# Reading a minibinder interface, mutation by mutation

The target is an archaeal Roadblock/LAMTOR2 domain-containing protein.

Target sequence: MLKPLLEEFLKVEGVSAAVVVGRDGFVIESAVSGKVDIEALGAMASTGLGTSEAMGNTLGKGELSQMLVECEKGPILISPLSPDELIALVADTTANIGRIRYELKKNKERIVAAL

Starting binder sequence: SEATKRFVNAVIAERAKNKIKQLFKEHPDDDLVKELDEIFKVYEKNTSDEKGQQKLFDGLKEHRRLQLEKKRQ

Modelled complex:
């Protein structure tokens, strides 16, 4: 049931990957529309999220809500889902970050329930 | 890049090592956990081996799937 929920993100303009990853760095489920090294993404996304959470905590900023990596060829949005899982969304330059954040907010409870 | 590949492989190897330690603690007599350890021991000798790496990923994914099935029943 998790994979169809991730495939919904591929319907959003510009989104090429939706990947749920354990905090241990291992991919739980993915949906991709092109060539994406999912395992590398999982390992790096989990590392990046952990570092971002530590930065926020050290600076007294409270809980991390999301990490946005803005690249020349599109954004990568990384968000905690639970104490043990995170989601990574990879998009190109045609994507609207606000739309991606909205779709994640809209579907987050269903994704967590399917874990 | 070659540097990125080495970094990713090192992260994967370290996390697999820690995950298998955790699984032995939680499931000390689980035969699948013992199989995962054997798969990892082969993988750690050549962490750039894509087939070995994929075998490790598939085994960890299967273990997680079976644990979730037990919780749902």
């Amino acid at each position: 049931m998790l994979k169809p929920l991730l495939e919904e993100f591929l319907k959003v303009e510009g989104v090429s990957a939706a990947v749920v990853v354990g905090r241990d760095g291992f991919v739980i489920e993915s949906a991709v529309s092109g060539k994406v090294d999912i395992e590398a993404l999982g390992a790096m996304a989990s590392t990046g999220l952990g570092t971002s959470e530590a930065m926020g905590n050290t600076l007294g900023k409270g809980e991390l809500s999301q990490m946005l990596v803005e690249c020349e060829k599109g954004p990568i949005l990384i968000s905690p889902l639970s104490p043990d899982e995170l989601i990574a969304l990879v998009a190109d330059t045609t994507a609207n970050i606000g739309r991606i954040r909205y779709e994640l907010k809209k579907n987050k409870e269903r994704i967590v329930a399917a874990l | 890049s070659e540097a990125t590949k080495r970094f990713v492989n090192a992260v994967i190897a370290e996390r697999a090592k820690n995950k298998i330690k955790q699984l032995f603690k939680e499931h000390p007599d689980d035969d699948l956990v013992k199989e995962l350890d054997e798969i990892f021991k082969v993988y750690e000798k050549n962490t750039s081996d894509e087939k070995g790496q994929q075998k490790l990923f598939d085994g960890l994914k299967e273990h997680r799937r079976l644990q979730l099935e037990k919780k749902r029943q």

All structures and outcomes here are computed predictions, with no experimental measurements behind them.

## Along the binder's first helix

The first step is p.Lys19Ile, in helix 1. The starting binder cannot be placed reliably on the target, so the partners of its Lys19 are unknown. Scoring the mutation suggests poorer predicted binding. This variant's placement is also uncertain, leaving no contacts to explain the cost of trading a charge for a branched hydrocarbon. The starting design remains the template, meaning the best design so far, on which each step builds.

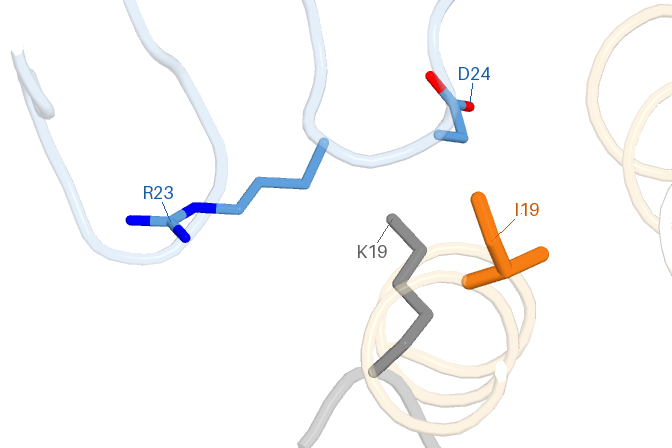
Superimposed view of p.Lys19Ile near target Arg23 and Asp24, with the old side chain gray, the new one orange and target residues blue. Each close-up shows one of several predicted models, with close polar atoms joined by dashes; the text counts only contacts that most of the models share.

Next, p.Thr4Tyr puts an aromatic ring early in helix 1, where the threonine has no assignable contacts. The binder bearing it is predicted to stick about as well as the template. It still has no clear position on the target, and the threonine stays.

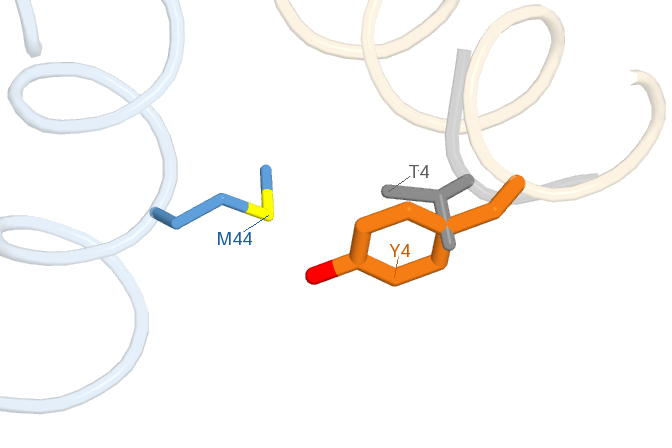
The p.Thr4Tyr mutation beside target Met44.

The pair p.Thr4Val/p.Val8Lys removes a hydroxyl and adds a charge one turn along, at two positions without known partners. When it is introduced into the template, predicted binding declines. With no dependable complex to inspect, neither mutation can be singled out.

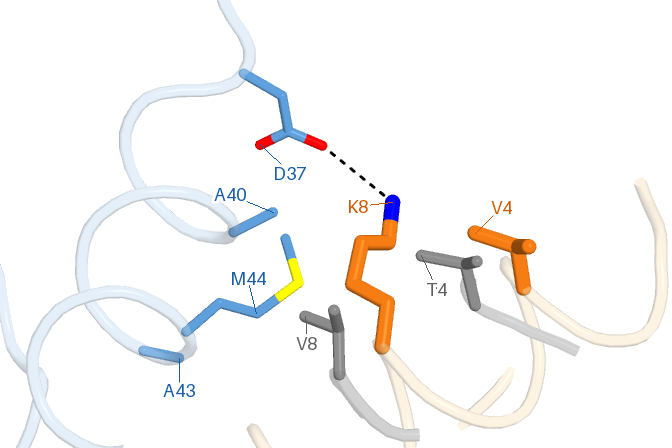
The p.Thr4Val/p.Val8Lys pair with target Asp37, Ala40, Ala43 and Met44.

With p.Val11Thr, a valine whose contacts are unresolved becomes a polar residue of similar shape. The mutant is expected to bind much as the template does. Its placement remains uncertain, and the mutation is set aside.

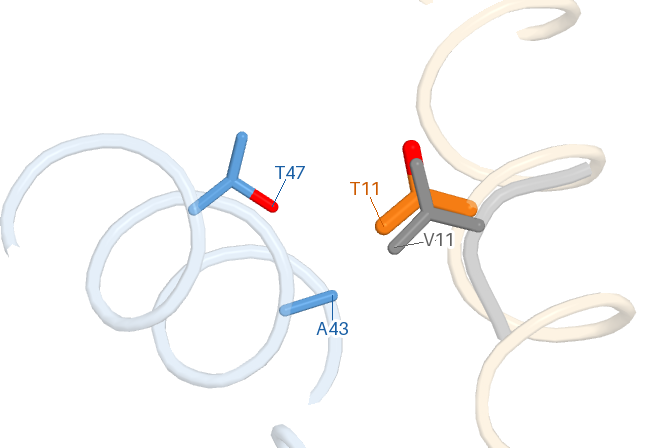
The p.Val11Thr mutation near target Ala43 and Thr47.

The step p.Thr4Leu/p.Ala16His enlarges two small residues, neither with established contacts. For this binder, the pair is predicted to hinder binding. No reliable structure emerges to say why, and the template is unchanged.

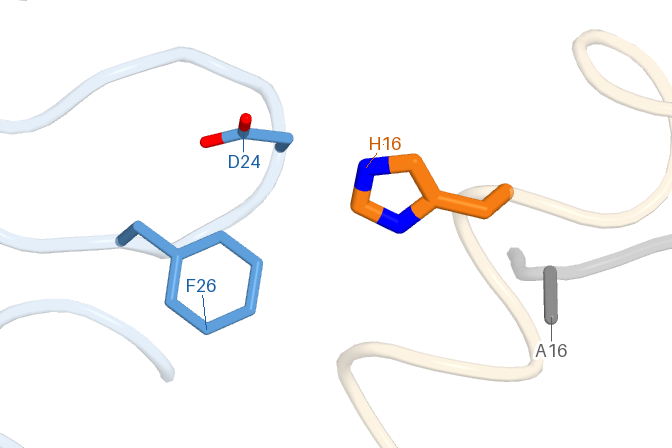
Superimposed view of p.Ala16His near target Asp24 and Phe26.

## The middle of helix 1

The mutation p.Ala16Phe swaps that same alanine's methyl group for a large, nonpolar ring. In terms of predicted binding, it makes the binder superior to the template. The complex now takes a definite shape, with binder Phe16 resting against Phe26 in a target loop. Burying the two rings together plausibly provides an anchor that alanine is too short to supply. This variant becomes the template.

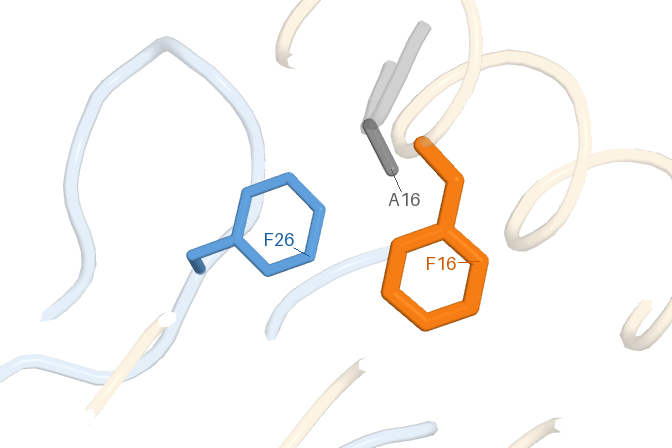
The p.Ala16Phe mutation beside target Phe26.

Next comes p.Lys19Met. In the new template, binder Lys19 forms a salt bridge with target Asp24 and lies against target Phe26. Scoring the mutation suggests much poorer modelled binding, and the binder's placement becomes uncertain. Methionine keeps a long, flexible chain but cannot pair with a carboxylate, so the missing charge is the likely cause.

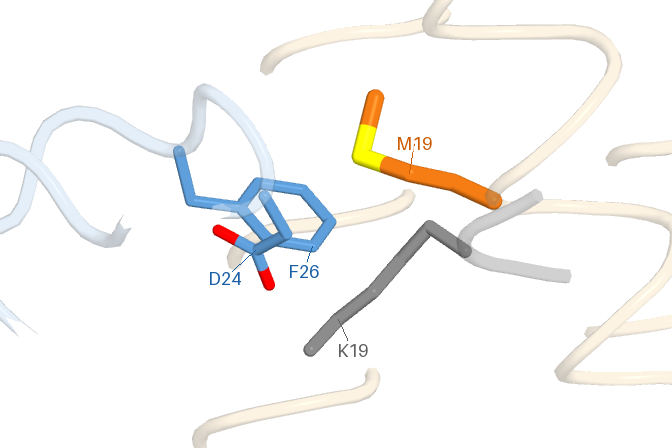
The p.Lys19Met mutation with target Asp24 and Phe26.

With p.Phe16Asn, the ring that meets target Phe26 gives way to a small amide. The binder bearing it is expected to stick worse than the template. It has no well-defined binding position, probably because a short, polar side chain covers an aromatic surface poorly.

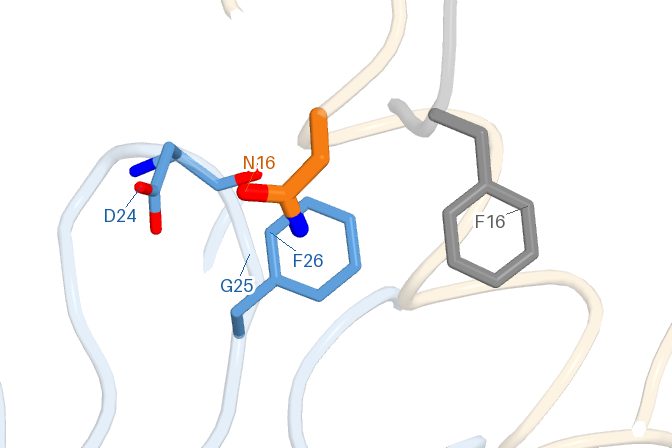
Superimposed view of p.Phe16Asn near target Asp24, Gly25 and Phe26.

The step p.Phe16Val replaces the same ring with a compact, branched hydrocarbon. When it enters the template, computed binding holds about steady. Binder Val16 still touches target Phe26, suggesting that this contact does not require an aromatic residue. The template keeps phenylalanine.

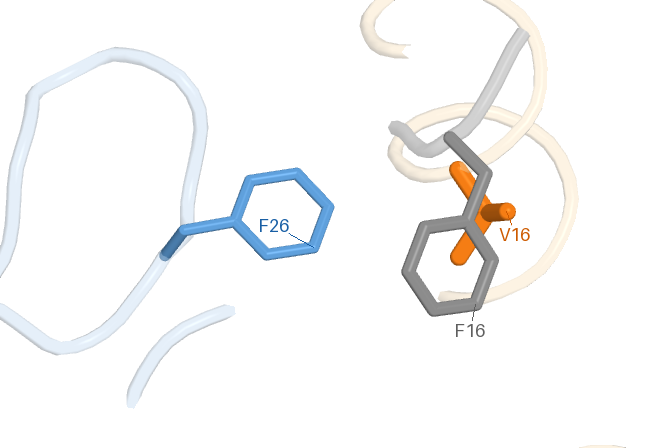
The p.Phe16Val mutation beside target Phe26.

The mutation p.Phe16Met offers target Phe26 a flexible thioether in place of the ring. This mutant is predicted to bind about as avidly as the template. Methionine preserves the contact, so several nonpolar shapes larger than alanine appear to serve. With no clear gain, binder Phe16 stays.

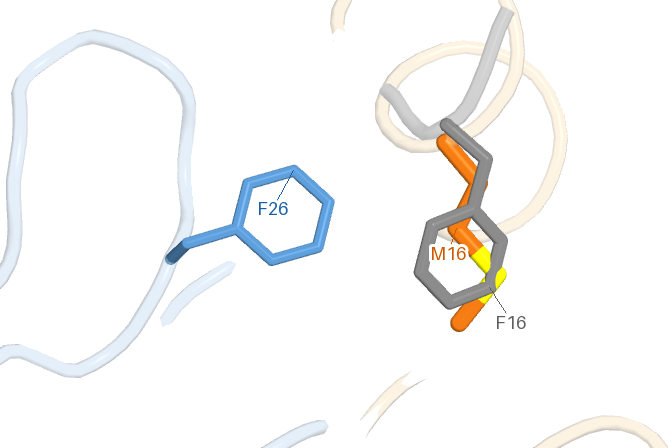
The p.Phe16Met mutation beside target Phe26.

## Where helix 1 meets the target helix

The pair p.Ile12Met/p.Phe16Val changes binder Ile12, which only grazes target Ala40 and Ala43, along with the ring against target Phe26. For this binder, the combination hinders modelled binding, and no trustworthy placement remains. Since valine at binder position 16 is tolerated alone, suspicion falls on the methionine or on the pairing. A longer chain may fit awkwardly against the target's two alanines.

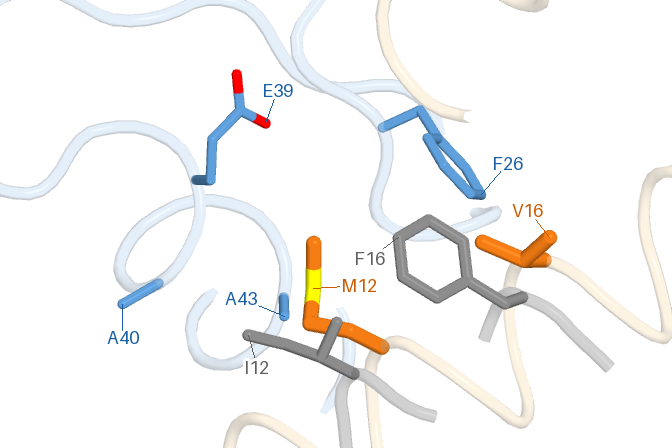
The p.Ile12Met/p.Phe16Val pair with target Phe26, Glu39, Ala40 and Ala43.

Two conservative mutations come together in p.Val11Ile/p.Arg15Lys. Binder Val11 sits against target Ala43 and Met44, while binder Arg15 leans on target Asp24 and Phe26 and hydrogen-bonds to target Ser46 and Thr47. The pair makes the binder far superior to the template in predicted binding, and both mutations are carried forward.

Binder Ile11 now meets target Ala43 and Thr47. Binder Lys15 keeps the hydrogen bonds while lying against target Gly25 and Phe26, and binder Ile12 settles onto target Ala40. Lysine's smaller tip may let the helices sit more snugly, though this step alone cannot divide the credit.

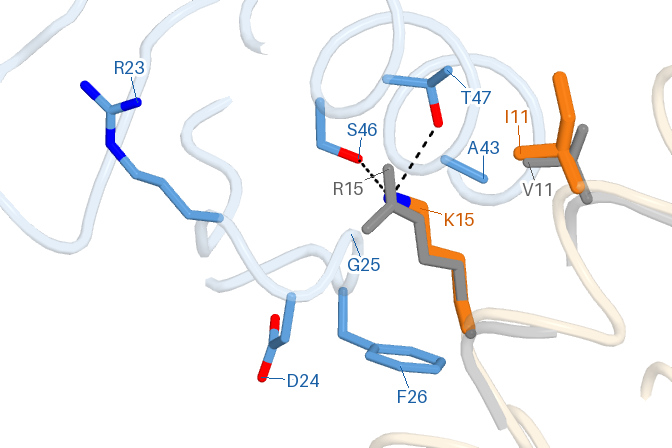
The p.Val11Ile/p.Arg15Lys pair with target Asp24, Gly25, Phe26, Ala43, Ser46 and Thr47.

The reversal p.Ile11Val trims the residue touching target Ala43 and Thr47. Scoring it suggests essentially unchanged predicted binding. Valine returns to target Ala43 and Met44, so either branched residue seems to suit this patch. That points to binder Lys15 as the main source of the preceding gain. The template retains Ile11.

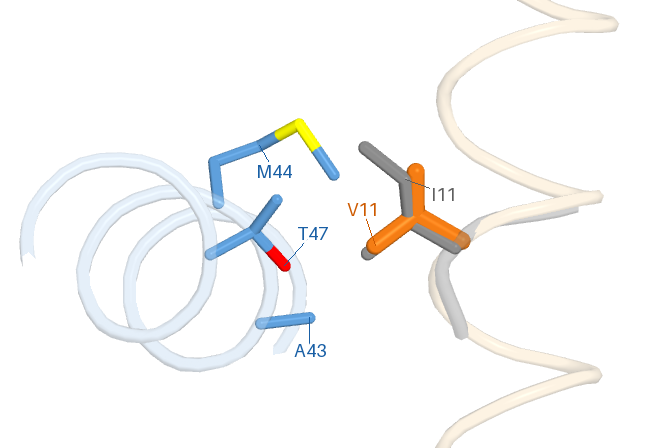
The p.Ile11Val mutation with target Ala43, Met44 and Thr47.

The step p.Lys15Arg/p.Phe16Tyr alters two neighbours of target Phe26, including the lysine that bonds to target Ser46 and Thr47. The binder bearing both is predicted to stick far worse than the template and can no longer be positioned reliably. This fits a preference for lysine over the bulkier arginine, although tyrosine's hydroxyl could also be costly to bury.

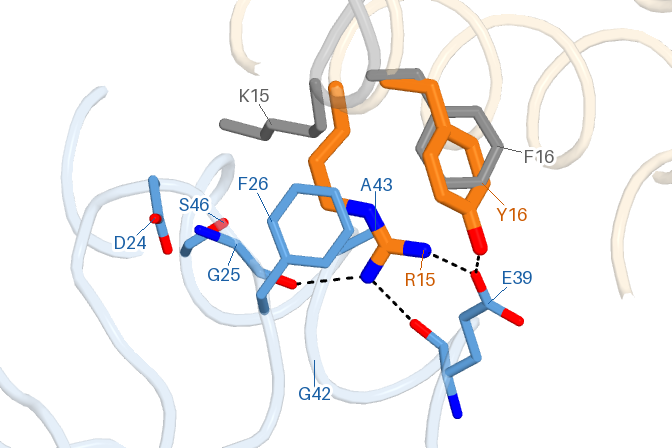
The p.Lys15Arg/p.Phe16Tyr pair with target residues including Asp24, Phe26, Glu39 and Ser46.

## Late helix 1 and helix 3

The mutation p.Phe24Lys puts a charge late in helix 1, where binder Phe24 makes no lasting contact with the target. When it is introduced, predicted binding improves, and the variant becomes the template. The lysine has no steady partner on the target either. Elsewhere, binder Asp58 now lies near target Glu39, a pairing of like charges that would ordinarily be unfavorable. The contacts do not explain this gain.

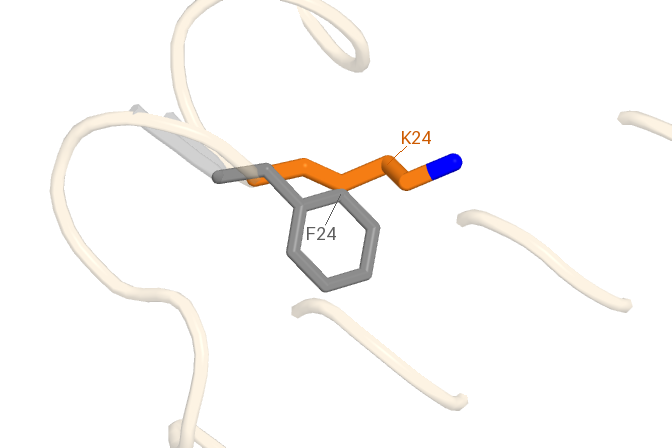
The p.Phe24Lys mutation, with no target residue near enough to draw.

The pair p.Phe16Ile/p.Leu60Tyr changes two binder residues that rest on target Phe26, one from helix 1 and one from helix 3. The mutant is expected to bind far less avidly than the template, and its position on the target is unresolved. Since position 16 accepts valine and methionine, the bulky, more polar tyrosine is the likelier culprit, but neither mutation is tested alone.

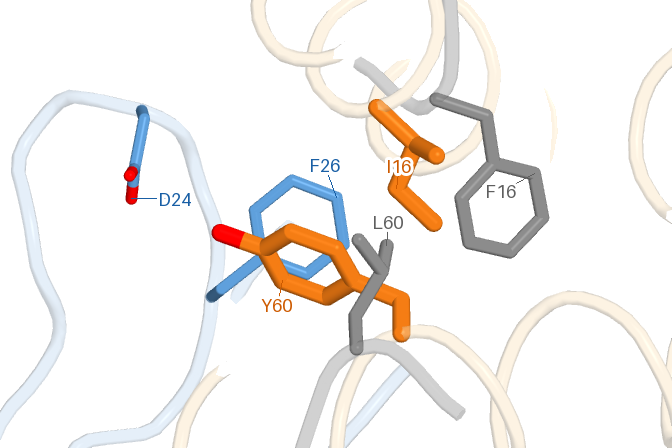
Superimposed view of p.Phe16Ile/p.Leu60Tyr near target Asp24 and Phe26.

Earlier in helix 3, p.Gly52Leu adds a side chain where glycine has no consistent target contact. For this binder, the mutation is predicted to be roughly binding-neutral. Leucine finds no regular partner either, which probably explains the indifference, and glycine stays.

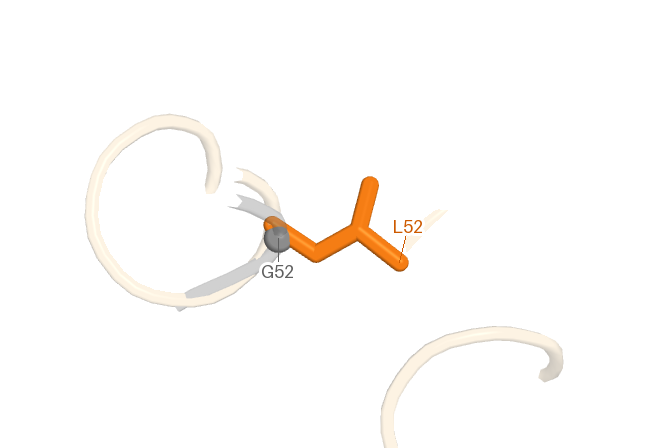
The p.Gly52Leu mutation, with no target residue close enough to show.

The step p.Leu60Arg puts a charged side chain where the leucine touches target Phe26. In terms of computed binding, it leaves the binder far inferior to the template. No dependable complex remains. Arginine likely spoils a nonpolar contact by bringing in a charge that is costly to shield from water.

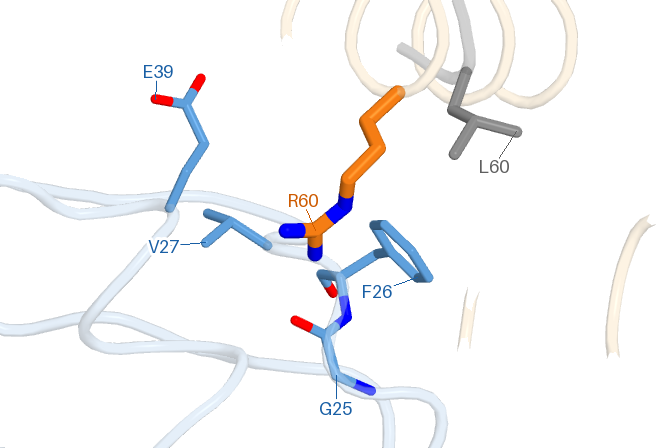
Superimposed view of p.Leu60Arg near target Gly25, Phe26, Val27 and Glu39.

The pair p.Phe57Leu/p.His63Phe replaces binder Phe57, which lies against target Phe26 and Glu39, and binder His63, which has no stable target partner. Scoring it suggests much poorer predicted binding, so the template stands. Binder Leu57 keeps both partners and Phe63 finds none, but binder Arg64 loses its contact with target Ile28, and binder Asp58 no longer sits near target Glu39. The smaller leucine may seat helix 3 differently, though either mutation could be responsible.

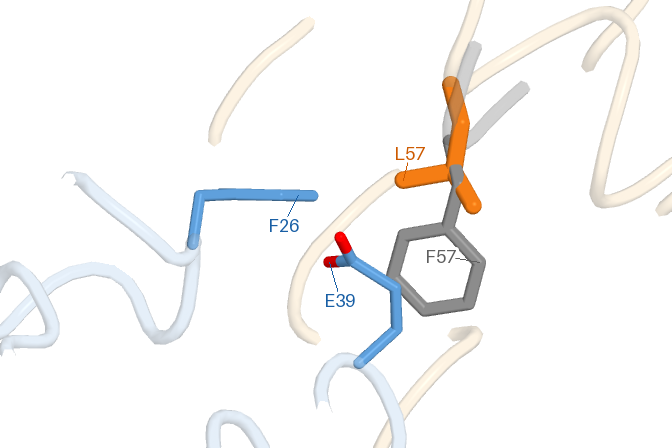
The p.Phe57Leu mutation with target Phe26 and Glu39.

## The whole interface

The best design in the series carries p.Val11Ile/p.Arg15Lys/p.Ala16Phe/p.Phe24Lys. It ranks far above the start in predicted binding, and its interface is modelled with confidence.

Final binder sequence: SEATKRFVNAIIAEKFKNKIKQLKKEHPDDDLVKELDEIFKVYEKNTSDEKGQQKLFDGLKEHRRLQLEKKRQ

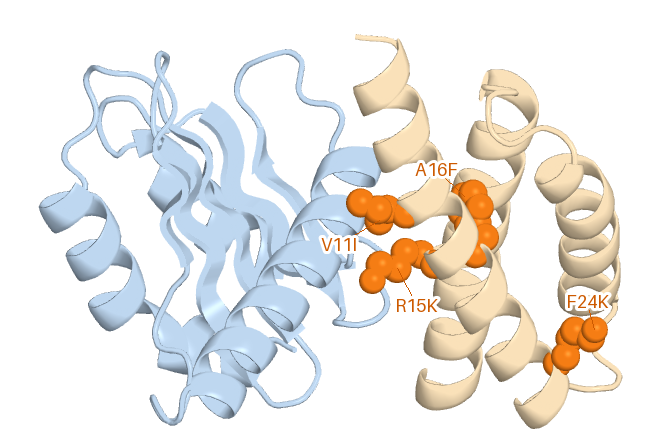
The final complex, with the target pale blue, the binder pale orange and side chains that differ from the start as orange spheres.

The predictions favor a binder that surrounds target Phe26 with nonpolar side chains from two helices. At binder position 16, phenylalanine, valine and methionine perform alike, while alanine and asparagine fall short. Helix 3 contributes Phe57 and Leu60, with Arg64 reaching target Ile28 on a strand.

They also favor two binder lysines beside that ring: Lys15 to hydrogen-bond with target Ser46 and Thr47, and Lys19 to pair with target Asp24. Along the target helix, branched hydrocarbons fit well, with binder Val8 on target Met44, valine or isoleucine at binder position 11 on target Ala43, and binder Ile12 on target Ala40. Away from these contacts, lysine is preferred to phenylalanine at binder position 24, for reasons that remain unclear.

The predictions argue most clearly against removing the charge at binder position 19, placing a small polar residue at 16, or putting arginine at 60. Arginine at 15 also looks unfavorable. Lysine at 8, methionine at 12, tyrosine at 16 or 60, and leucine at 57 deserve caution, though each appears only alongside another mutation.